# Shaping a minibinder against chorismate mutase

An aspartate lies beside a strip of leucines and valines on the helices of an actinomycete chorismate mutase, setting a negative charge against an oily surface. This enzyme is our target, and a 71-residue helical minibinder is modelled across that site. Every structure and outcome here comes from computation, with nothing measured at the bench.

Target sequence: MAEPDASLPELVLRRLAISEQVAAAKFGAGRPVDDPVREQRELARVRTLAREVGLDPDLAAGFLADQIAASKQVQRRLFAHWTEHPGDRPAGGPDLSVLRAELDGLTVALLDRLAETGPEPLVPPETPDALNQDPLRTAYRTLGQRRS

Starting binder: SRKERARRLLRLLRFFLRSDFSREEAKKIFEFFYKNNRPYQKEFFSKFGSEDAFYYFLKNGSDEDFDALFR

Structure prediction before any mutation:
């Protein structure tokens, strides 16, 4: 979480990994992947938080929007898979409220780490996990379009 | 420096916890952060005597008292 413990790519991957548990909680409860009210609140918070670290609020909001979009890609794929193969859905796991607190804590760490990056475009890290390859490209869309 | 990073991260967390979260949500966010950021918390935890006192300070402490934490 803190700088000596995790890099920006590690935090992005950590956030994306929580998406599988979020999907399981939502699917089991019959909740949709999209939650636009929560999503808009998250974006508004991150714009305000960006000023505290000297980040452009539009950059920060775009970055978080990319994280949310990447997470939804993972969740939609898992929902489709579990619809076809219900026995593959993991039983148990944390409640959605616990997972959301983890995501919100990661938002703080992600913005702190993002504020330490230079202005140059960043590329997504490599991942062997096929589920995460396309979502990871999505997660880096804004960062890949930065100008130095 | 390590102290500047801790100050910045705690300032961000303080600001974030004071936004439009419920009391229950804010406490869970703090607990996740506290558990996953222990090296920095150890330095400041001793000043408050408990996790709950530190949370209360971040949530409710004045700007002046917060800035003094880093003296």
């Amino acid at each position: 979480m803190a700088e000596p413990d995790a890099s920006l790519p590690e935090l992005v991957l950590r956030r994306l990994a929580i998406s599988e548990q979020v999907a399981a909680a939502k699917f089991g409860a019959g909740r949709p992947v999209d939650d636009p009210v929560r999503e808009q609140r998250e974006l508004a918070r991150v714009r305000t938080l960006a000023r505290e670290v000297g980040l452009d609020p539009d950059l920060a909001a775009g970055f978080l929007a990319d994280q949310i979009a990447a997470s939804k890609q993972v969740q939609r794929r898992l929902f489709a898979h579990w619809t076809e193969h219900p026995g593959d859905r993991p039983a148990g796991g944390p409640d959605l409220s616990v997972l959301r607190a983890e995501l919100d804590g990661l938002t703080v760490a992600l913005l702190d780490r993002l504020a330490e990056t230079g202005p140059e475009p960043l590329v997504p890290p490599e991942t062997p996990d096929a589920l995460n390859q396309d979502p990871l490209r999505t997660a880096y869309r804004t960062l890949g379009q930065r100008r130095s | 420096s390590r102290k500047e990073r801790a100050r910045r991260l705690l300032r961000l967390l303080r600001f974030f916890l004071r936004s439009d979260f419920s009391r229950e949500e804010a406490k869970k966010i703090f607990e996740f952060f506290y558990k996953n950021n222990r090296p920095y918390q150890k330095e400041f935890f001793s000043k408050f005597g408990s996790e709950d006192a530190f949370y209360y300070f971040l949530k409710n402490g004045s700007d002046e008292d917060f800035d003094a934490l880093f003296r």

The aspartate is the target's Asp112, initially met by binder Arg8, Leu9 and Leu12. Mutations are always in the binder, and each design is built on and compared with the incumbent, the best design so far.

## Design 1

With tyrosine in place of Phe16 and valine in place of Asn36, does the binder hold the target more or less avidly?

Prediction: Less avidly, it seems.

In the incumbent, Phe16 lies against the target's Arg45, Leu49, Asp104 and Val108, while Asn36 touches target Met1. The mutant cannot be placed reliably, so its contacts are unknown. A hydroxyl may suit the partly oily site around Phe16 poorly, but either mutation could be responsible.

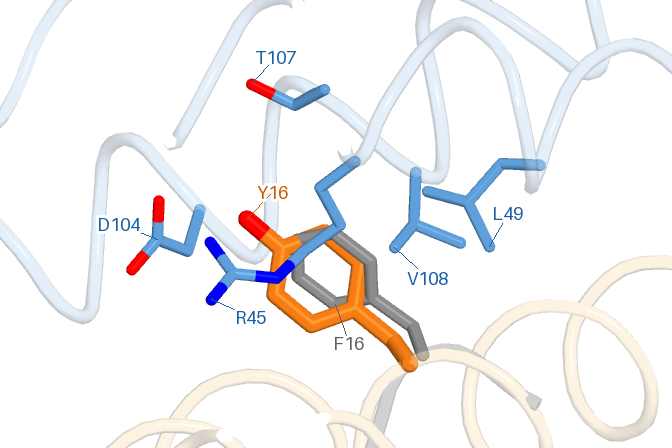
Tyrosine (orange) in place of Phe16 (gray), with target Arg45, Leu49, Asp104 and Val108 in blue. Only one of the repeated predictions is pictured each time, with dashes for its possible hydrogen bonds; the text goes by what most predictions agree on, which may be fewer bonds.

## Design 2

What consequence does tyrosine in place of Asp20 have for binding?

Prediction: Binding becomes much weaker.

Asp20, in a binder loop, forms a salt bridge with target Arg45. Tyrosine has no charge to offer, and the mutant's position on the target is uncertain. The lost charge pair or the added bulk could explain the drop.

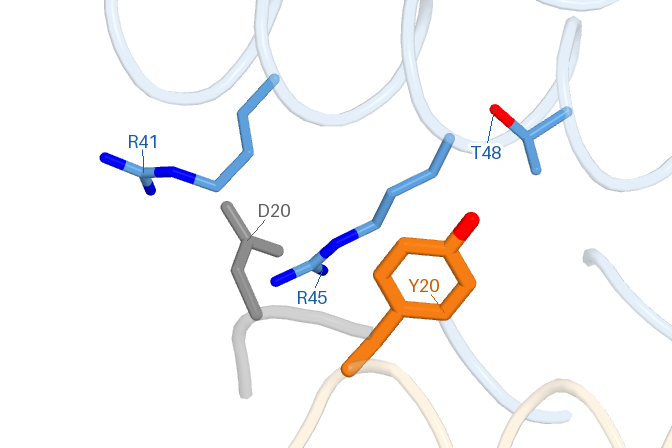
Tyrosine in place of Asp20, with target Arg41, Arg45 and Thr48.

## Design 3

Do valine in place of Leu9 and serine in place of Arg11 affect binding?

Prediction: They seem to, and binding weakens sharply.

In the binder's first helix, Leu9 rests on target Asp112 and Arg11 only grazes target Glu52. No dependable binding arrangement emerges for the mutant. Both new residues favor helices less than the old ones, which may matter.

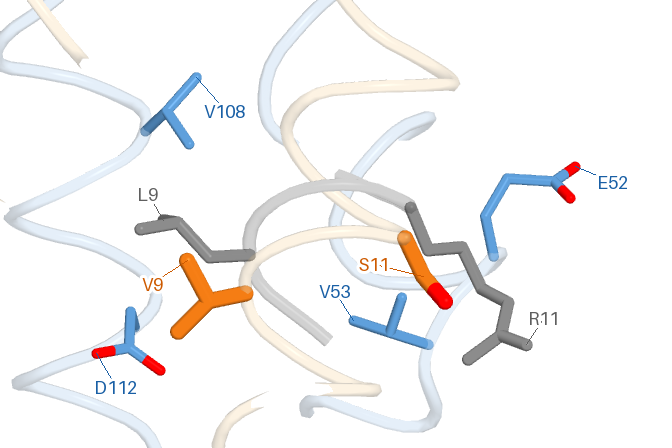
Valine in place of Leu9 and serine in place of Arg11, with target Glu52, Val53, Val108 and Asp112.

## Design 4

What is the verdict on tyrosine in place of Asn36 and serine in place of Pro39?

Prediction: Favorable, as binding improves.

Where Asn36 touches only target Met1, Tyr36, in the second helix, nestles against the target's Leu11, Arg14, Glu102 and Leu106. It hydrogen-bonds to Arg14 and Glu102, and makes a backbone-mediated bond with Arg113. A ring tipped with a hydroxyl plausibly suits this mix of oily and charged neighbors.

In the third helix, Ser39 hydrogen-bonds to target Asp5, whereas Pro39 has no lasting partner. Elsewhere, binder Arg5 shifts its salt bridge from target Glu116 to Asp112. The two mutations cannot be credited separately, and both enter the new incumbent.

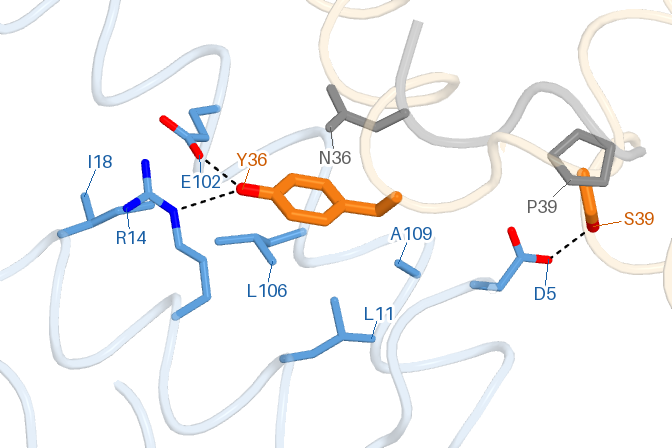
Tyrosine in place of Asn36 and serine in place of Pro39, with the old binder laid onto the new pose beside target Asp5, Leu11, Arg14, Glu102 and Leu106.

## Design 5

Would passing over threonine in place of Phe15 mean missing a better binder?

Prediction: Yes, it binds better.

In the incumbent's first helix, Phe15 contacts only target Glu52. Thr15 keeps that contact and adds target Leu49. A small, partly polar side chain may fit between an acid and a leucine more comfortably than a large ring. Thr15 is carried forward.

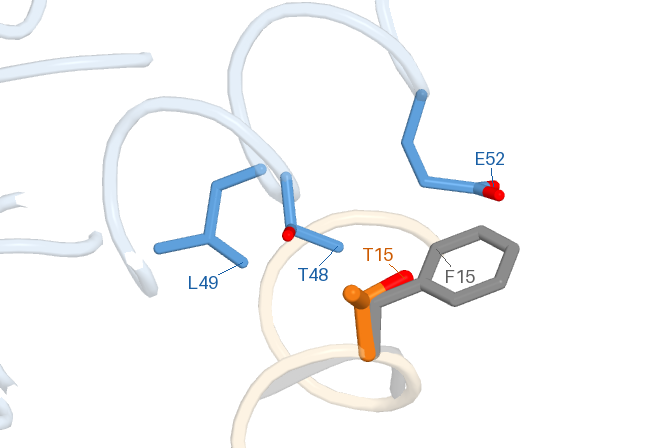
Threonine in place of Phe15, with target Thr48, Leu49 and Glu52.

## Design 6

How does binding fare with lysine in place of Arg8, leucine in place of Ile29 and valine in place of Arg38?

Prediction: Binding is severely impaired.

Arg8 lies along the target's Val53, Ala115 and Glu116, forming salt bridges with Asp112 and Glu116. Lys8 retains only Val53. Leu29 keeps target Asp104 but loses Ala101, while Val38 preserves a backbone-mediated bond with target Asp5. Binder Leu12 and Thr15 also shed contacts.

Arginine's broad charged tip may span the two acids better than lysine can, though this design does not isolate that effect.

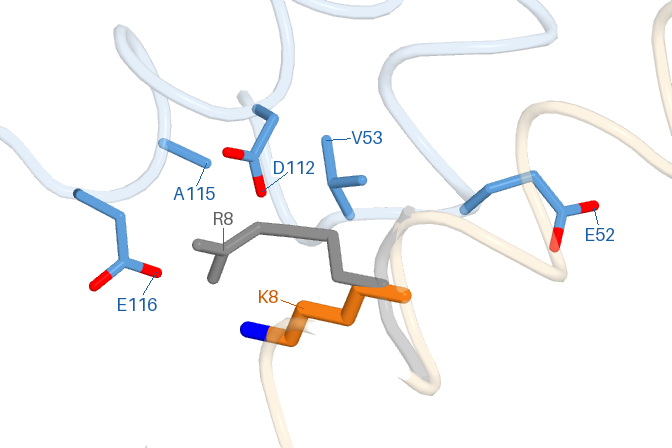
Lysine in place of Arg8, with target Val53, Asp112, Ala115 and Glu116.

## Design 7

With alanine in place of Leu9, methionine in place of Ser19 and leucine in place of Tyr40, is binding more or less avid?

Prediction: More avid, it seems.

Ala9 still touches target Asp112. Ser19 only brushes target Arg45, whereas Met19 reaches from its loop across the target's Arg45, Thr48 and Leu49. Leu40 gives up a faint contact with target Asp5, and binder Arg5 loses its salt bridge.

Methionine's flexible, nonpolar chain is a plausible source of the gain, but is never tested alone. All three mutations join the incumbent.

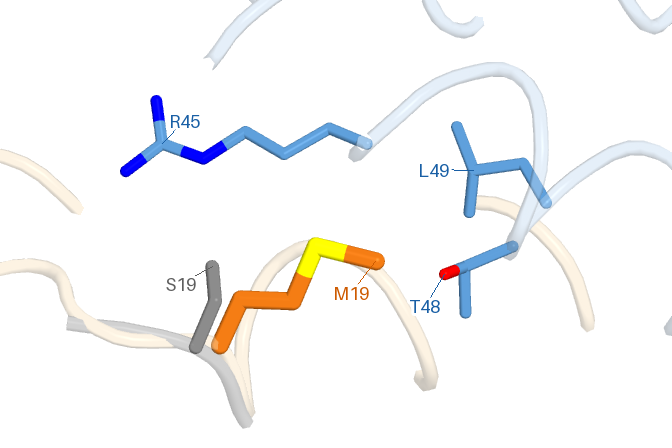
Methionine in place of Ser19, with target Arg45, Thr48 and Leu49.

## Design 8

What follows from histidine in place of Phe16, tyrosine in place of Ile29 and tyrosine in place of Phe32?

Prediction: Binding becomes much weaker.

His16 keeps the target's Asp104 and Val108 but loses Arg45 and Leu49. In the second helix, Tyr29 trades target Ala101 for Gly105 and Val108, and Tyr32 loses target Val98. The smaller, more polar ring at position 16 may cover its site poorly, though the other mutations could contribute.

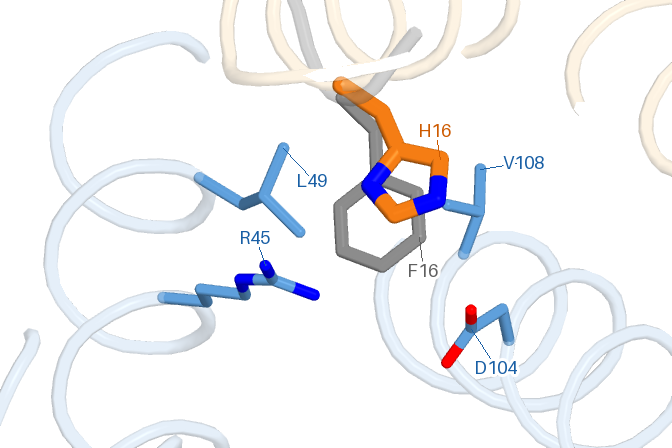
Histidine in place of Phe16, with target Arg45, Leu49, Asp104 and Val108.

## Design 9

Does leucine in place of Phe32 affect binding?

Prediction: It seems to, and binding weakens.

Phe32 spans the target's Val98, Ala101 and Glu102, while Leu32 reaches only Glu102. Binder Ile29 also loses target Ala101, and binder Ala9 slips off target Asp112. These losses accompany the decline without establishing its cause.

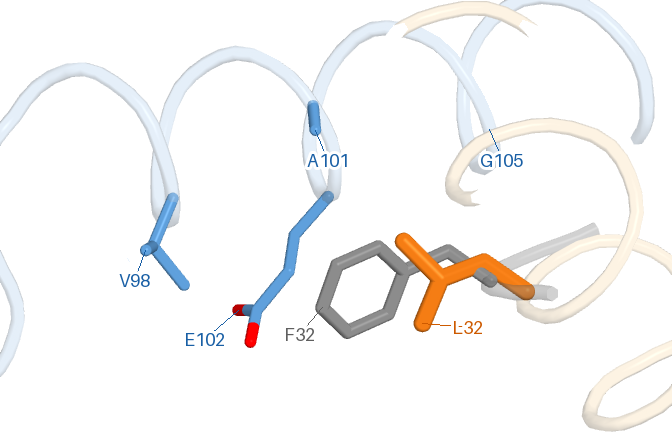
Leucine in place of Phe32, with target Val98, Ala101 and Glu102.

## Design 10

What is the verdict on isoleucine in place of Leu12?

Prediction: Unfavorable, with weaker binding.

Leu12, in the first helix, sits against the target's Leu49, Val53, Leu111 and Asp112. Ile12 keeps them all and adds Val108, so the contacts do not explain the result. Branching close to the backbone may suit this helical position less well.

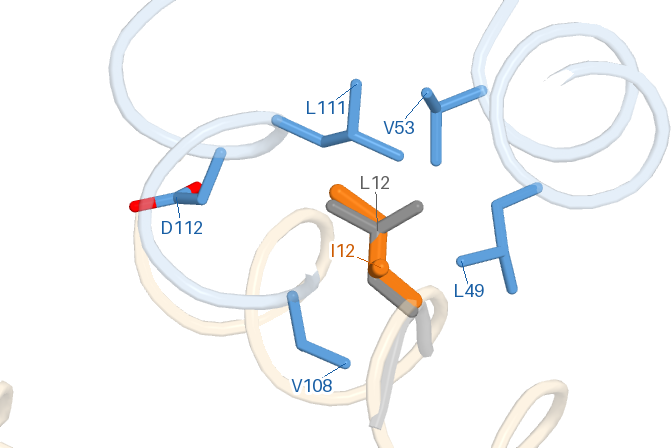
Isoleucine in place of Leu12, with target Leu49, Val53, Val108, Leu111 and Asp112.

## Design 11

Would passing over glycine in place of Ala9 and glutamine in place of Asn37 mean missing a better binder?

Prediction: No, binding declines.

Gly9 meets target Asp112 through a backbone hydrogen bond instead of side-chain packing. In the loop after the second helix, Gln37 keeps the bond to target Arg113 and adds one to Asp112, but binder Tyr36 loses its bond with Arg113. Glycine's flexibility may loosen the first helix, or the longer glutamine may disturb its neighbor.

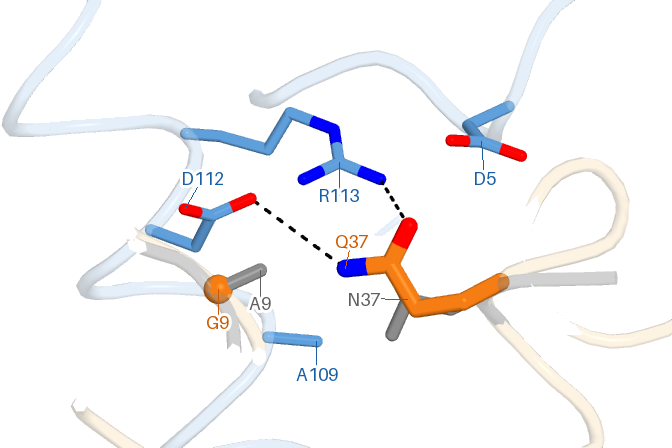
Glutamine in place of Asn37 and glycine in place of Ala9, with target Asp112 and Arg113.

## Design 12

How does binding fare with glutamine in place of Phe30 and proline in place of Arg38?

Prediction: Binding is improved.

Neither residue at position 30 has a lasting target contact. Arg38 forms a salt bridge with target Glu3 and a backbone-mediated bond with Asp5. Pro38 instead lies against the target's Glu3, Pro4 and Asp5. Binder Tyr36 also gains packing and a backbone-to-backbone hydrogen bond with target Ala6.

Proline may steady the start of the third helix against this target loop, although Gln30 could help indirectly. Both mutations pass into the new incumbent.

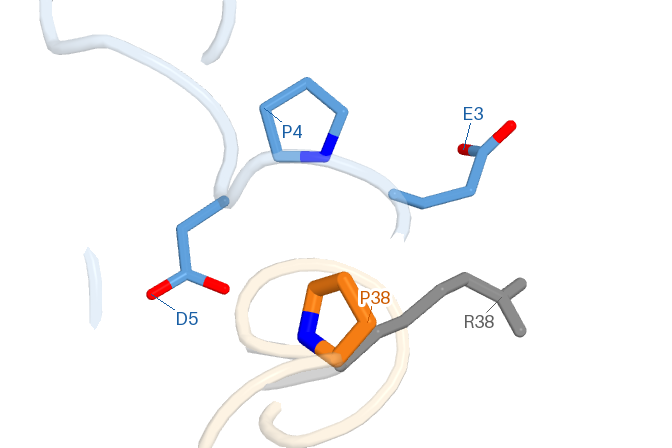
Proline in place of Arg38, with target Glu3, Pro4 and Asp5.

## Design 13

With lysine in place of Arg11 and tyrosine in place of Phe45, is binding more or less avid?

Prediction: Apparently neither, as binding looks unchanged.

Arg11 skims the target's Glu52 and Val53, and Lys11 hydrogen-bonds to the Glu52 backbone. Binder position 45 makes no regular target contact with either ring. Both positions seem peripheral enough to accept conservative changes, and the incumbent stays.

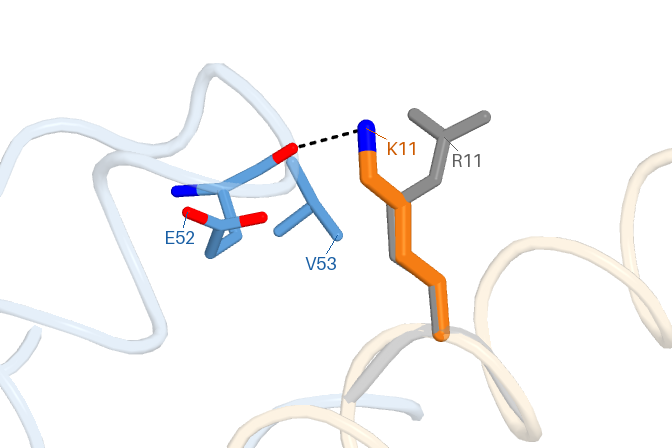
Lysine in place of Arg11, with target Glu52 and Val53.

## Design 14

What consequence does aspartate in place of Phe32 have for binding?

Prediction: Binding becomes weaker.

Asp32 loses the target's Val98 and Ala101, but touches Glu102 and hydrogen-bonds to its backbone. Putting a negative charge beside that glutamate may cost more than the bond returns. Gains elsewhere, including a salt bridge from binder Arg5 to target Glu116, do not rescue the design.

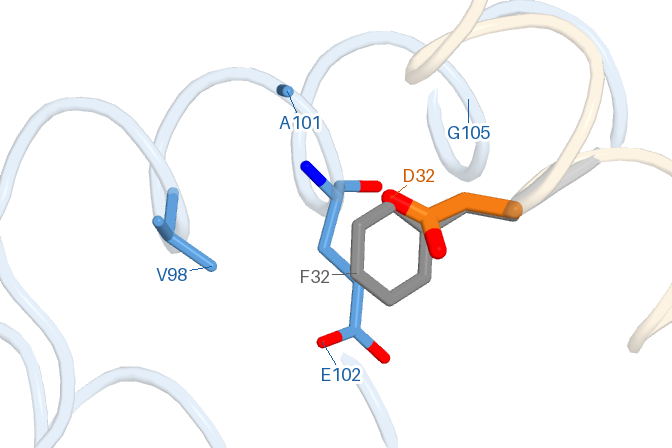
Aspartate in place of Phe32, with target Val98, Ala101 and Glu102.

## Design 15

Do lysine in place of Arg11, arginine in place of Glu31 and asparagine in place of Phe32 affect binding?

Prediction: They do not appear to.

Lys11 again bonds to the backbone of target Glu52, and position 31 stays clear of the target. Asn32 keeps only target Glu102, just as Leu32 does, yet without a similar decline. Losing the target's Val98 and Ala101 is therefore not enough to decide the outcome. The incumbent remains.

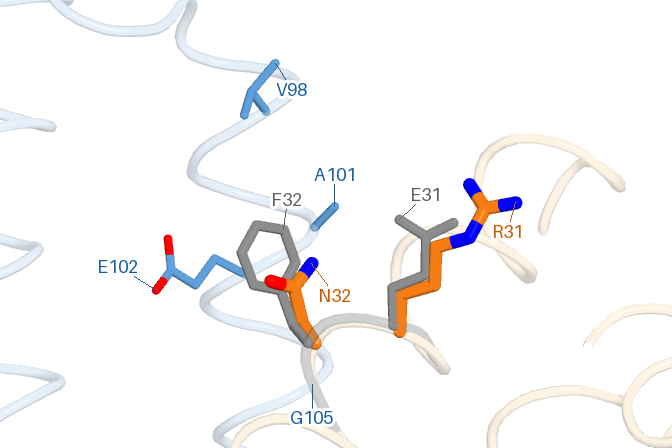
Asparagine in place of Phe32 and arginine in place of Glu31, with target Val98, Ala101 and Glu102.

## Design 16

What is the verdict on glycine in place of Arg8, glutamine in place of Phe16 and histidine in place of Phe32?

Prediction: Strongly unfavorable, with much weaker binding.

Gly8 forfeits the salt bridges to the target's Asp112 and Glu116. Gln16 retains target Leu49 and Val108 and bonds to the Asp104 backbone, but loses Arg45. His32 loses target Val98, and binder Tyr36 drops its hydrogen bond to target Arg14. The changes at positions 8 and 16 are plausible causes, though their shares cannot be separated.

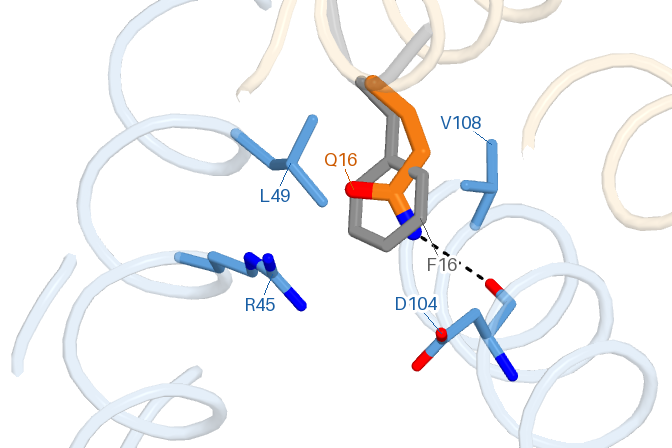
Glutamine in place of Phe16, with target Arg45, Leu49, Asp104 and Val108.

## Design 17

Would passing over arginine in place of Glu31 and asparagine in place of Phe32 mean missing a better binder?

Prediction: No, it binds about the same.

Arg31 finds no lasting partner, and Asn32 again touches only target Glu102. Since Arg11 is retained here, Lys11 is evidently not needed to offset the loss of the ring.

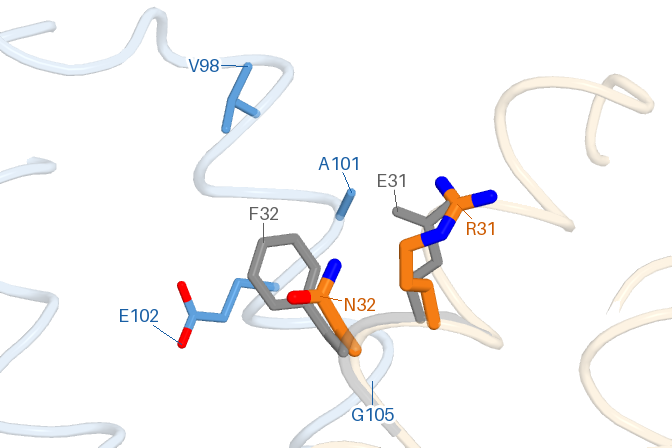
Asparagine in place of Phe32 and arginine in place of Glu31, with target Val98, Ala101 and Glu102.

## Design 18

How does binding fare with lysine in place of Arg11 and asparagine in place of Phe32?

Prediction: Binding is essentially unchanged.

Lys11 merely grazes target Glu52, Asn32 keeps target Glu102, and binder Ile29 loses target Ala101. Arg31 is not needed either, which suggests that asparagine itself is tolerated. Unlike aspartate, it can sit beside Glu102 without charge repulsion.

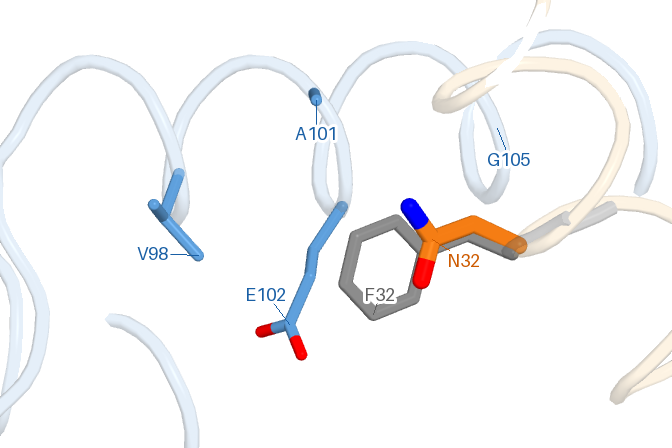
Asparagine in place of Phe32, with target Val98, Ala101 and Glu102.

## What the target wants

Design 12 is the best overall, with a confidently modelled interface and far better predicted binding than the starting binder. It carries the mutations Ala9, Thr15, Met19, Gln30, Tyr36, Pro38, Ser39 and Leu40.

Final binder: SRKERARRALRLLRTFLRMDFSREEAKKIQEFFYKYNPSLQKEFFSKFGSEDAFYYFLKNGSDEDFDALFR

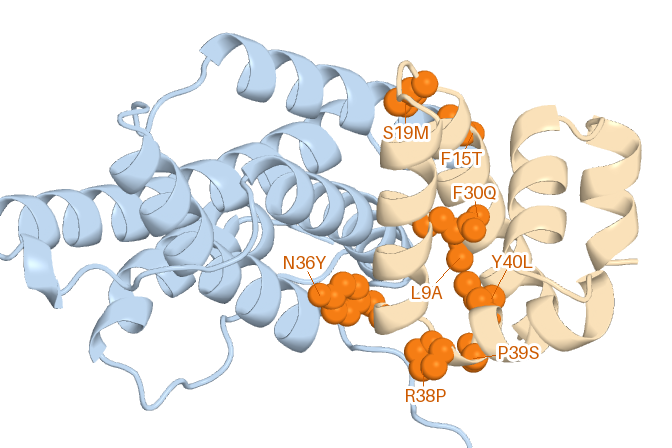
The final complex, with the target in pale blue, the binder in pale orange and side chains that differ from the start as orange spheres.

Along the binder's first helix and the following loop, the predictions favor arginine at 8, facing the target's Asp112 and Glu116, and nonpolar Leu12 and Phe16 over the strip formed by target Leu49, Val53, Val108 and Leu111. They favor a small threonine at 15 and a long methionine at 19, both beside target Leu49. Asp20 is worth keeping, although its salt bridge is absent from the final model.

Further along the binder, they favor Ile29 against target Ala101 and Asp104, and Tyr36 to combine packing with hydrogen bonds to target Arg14 and Glu102. Asn37 bonds to target Arg113, while Pro38 and Ser39 meet the target's N-terminal loop. Position 32 accepts phenylalanine or asparagine.

The predictions argue most directly against isoleucine at 12, tyrosine at 20, and leucine or aspartate at 32. Replacing Arg8, making position 16 more polar, or putting valine or glycine at 9 also accompanies weaker predicted binding, though only in combination with other mutations.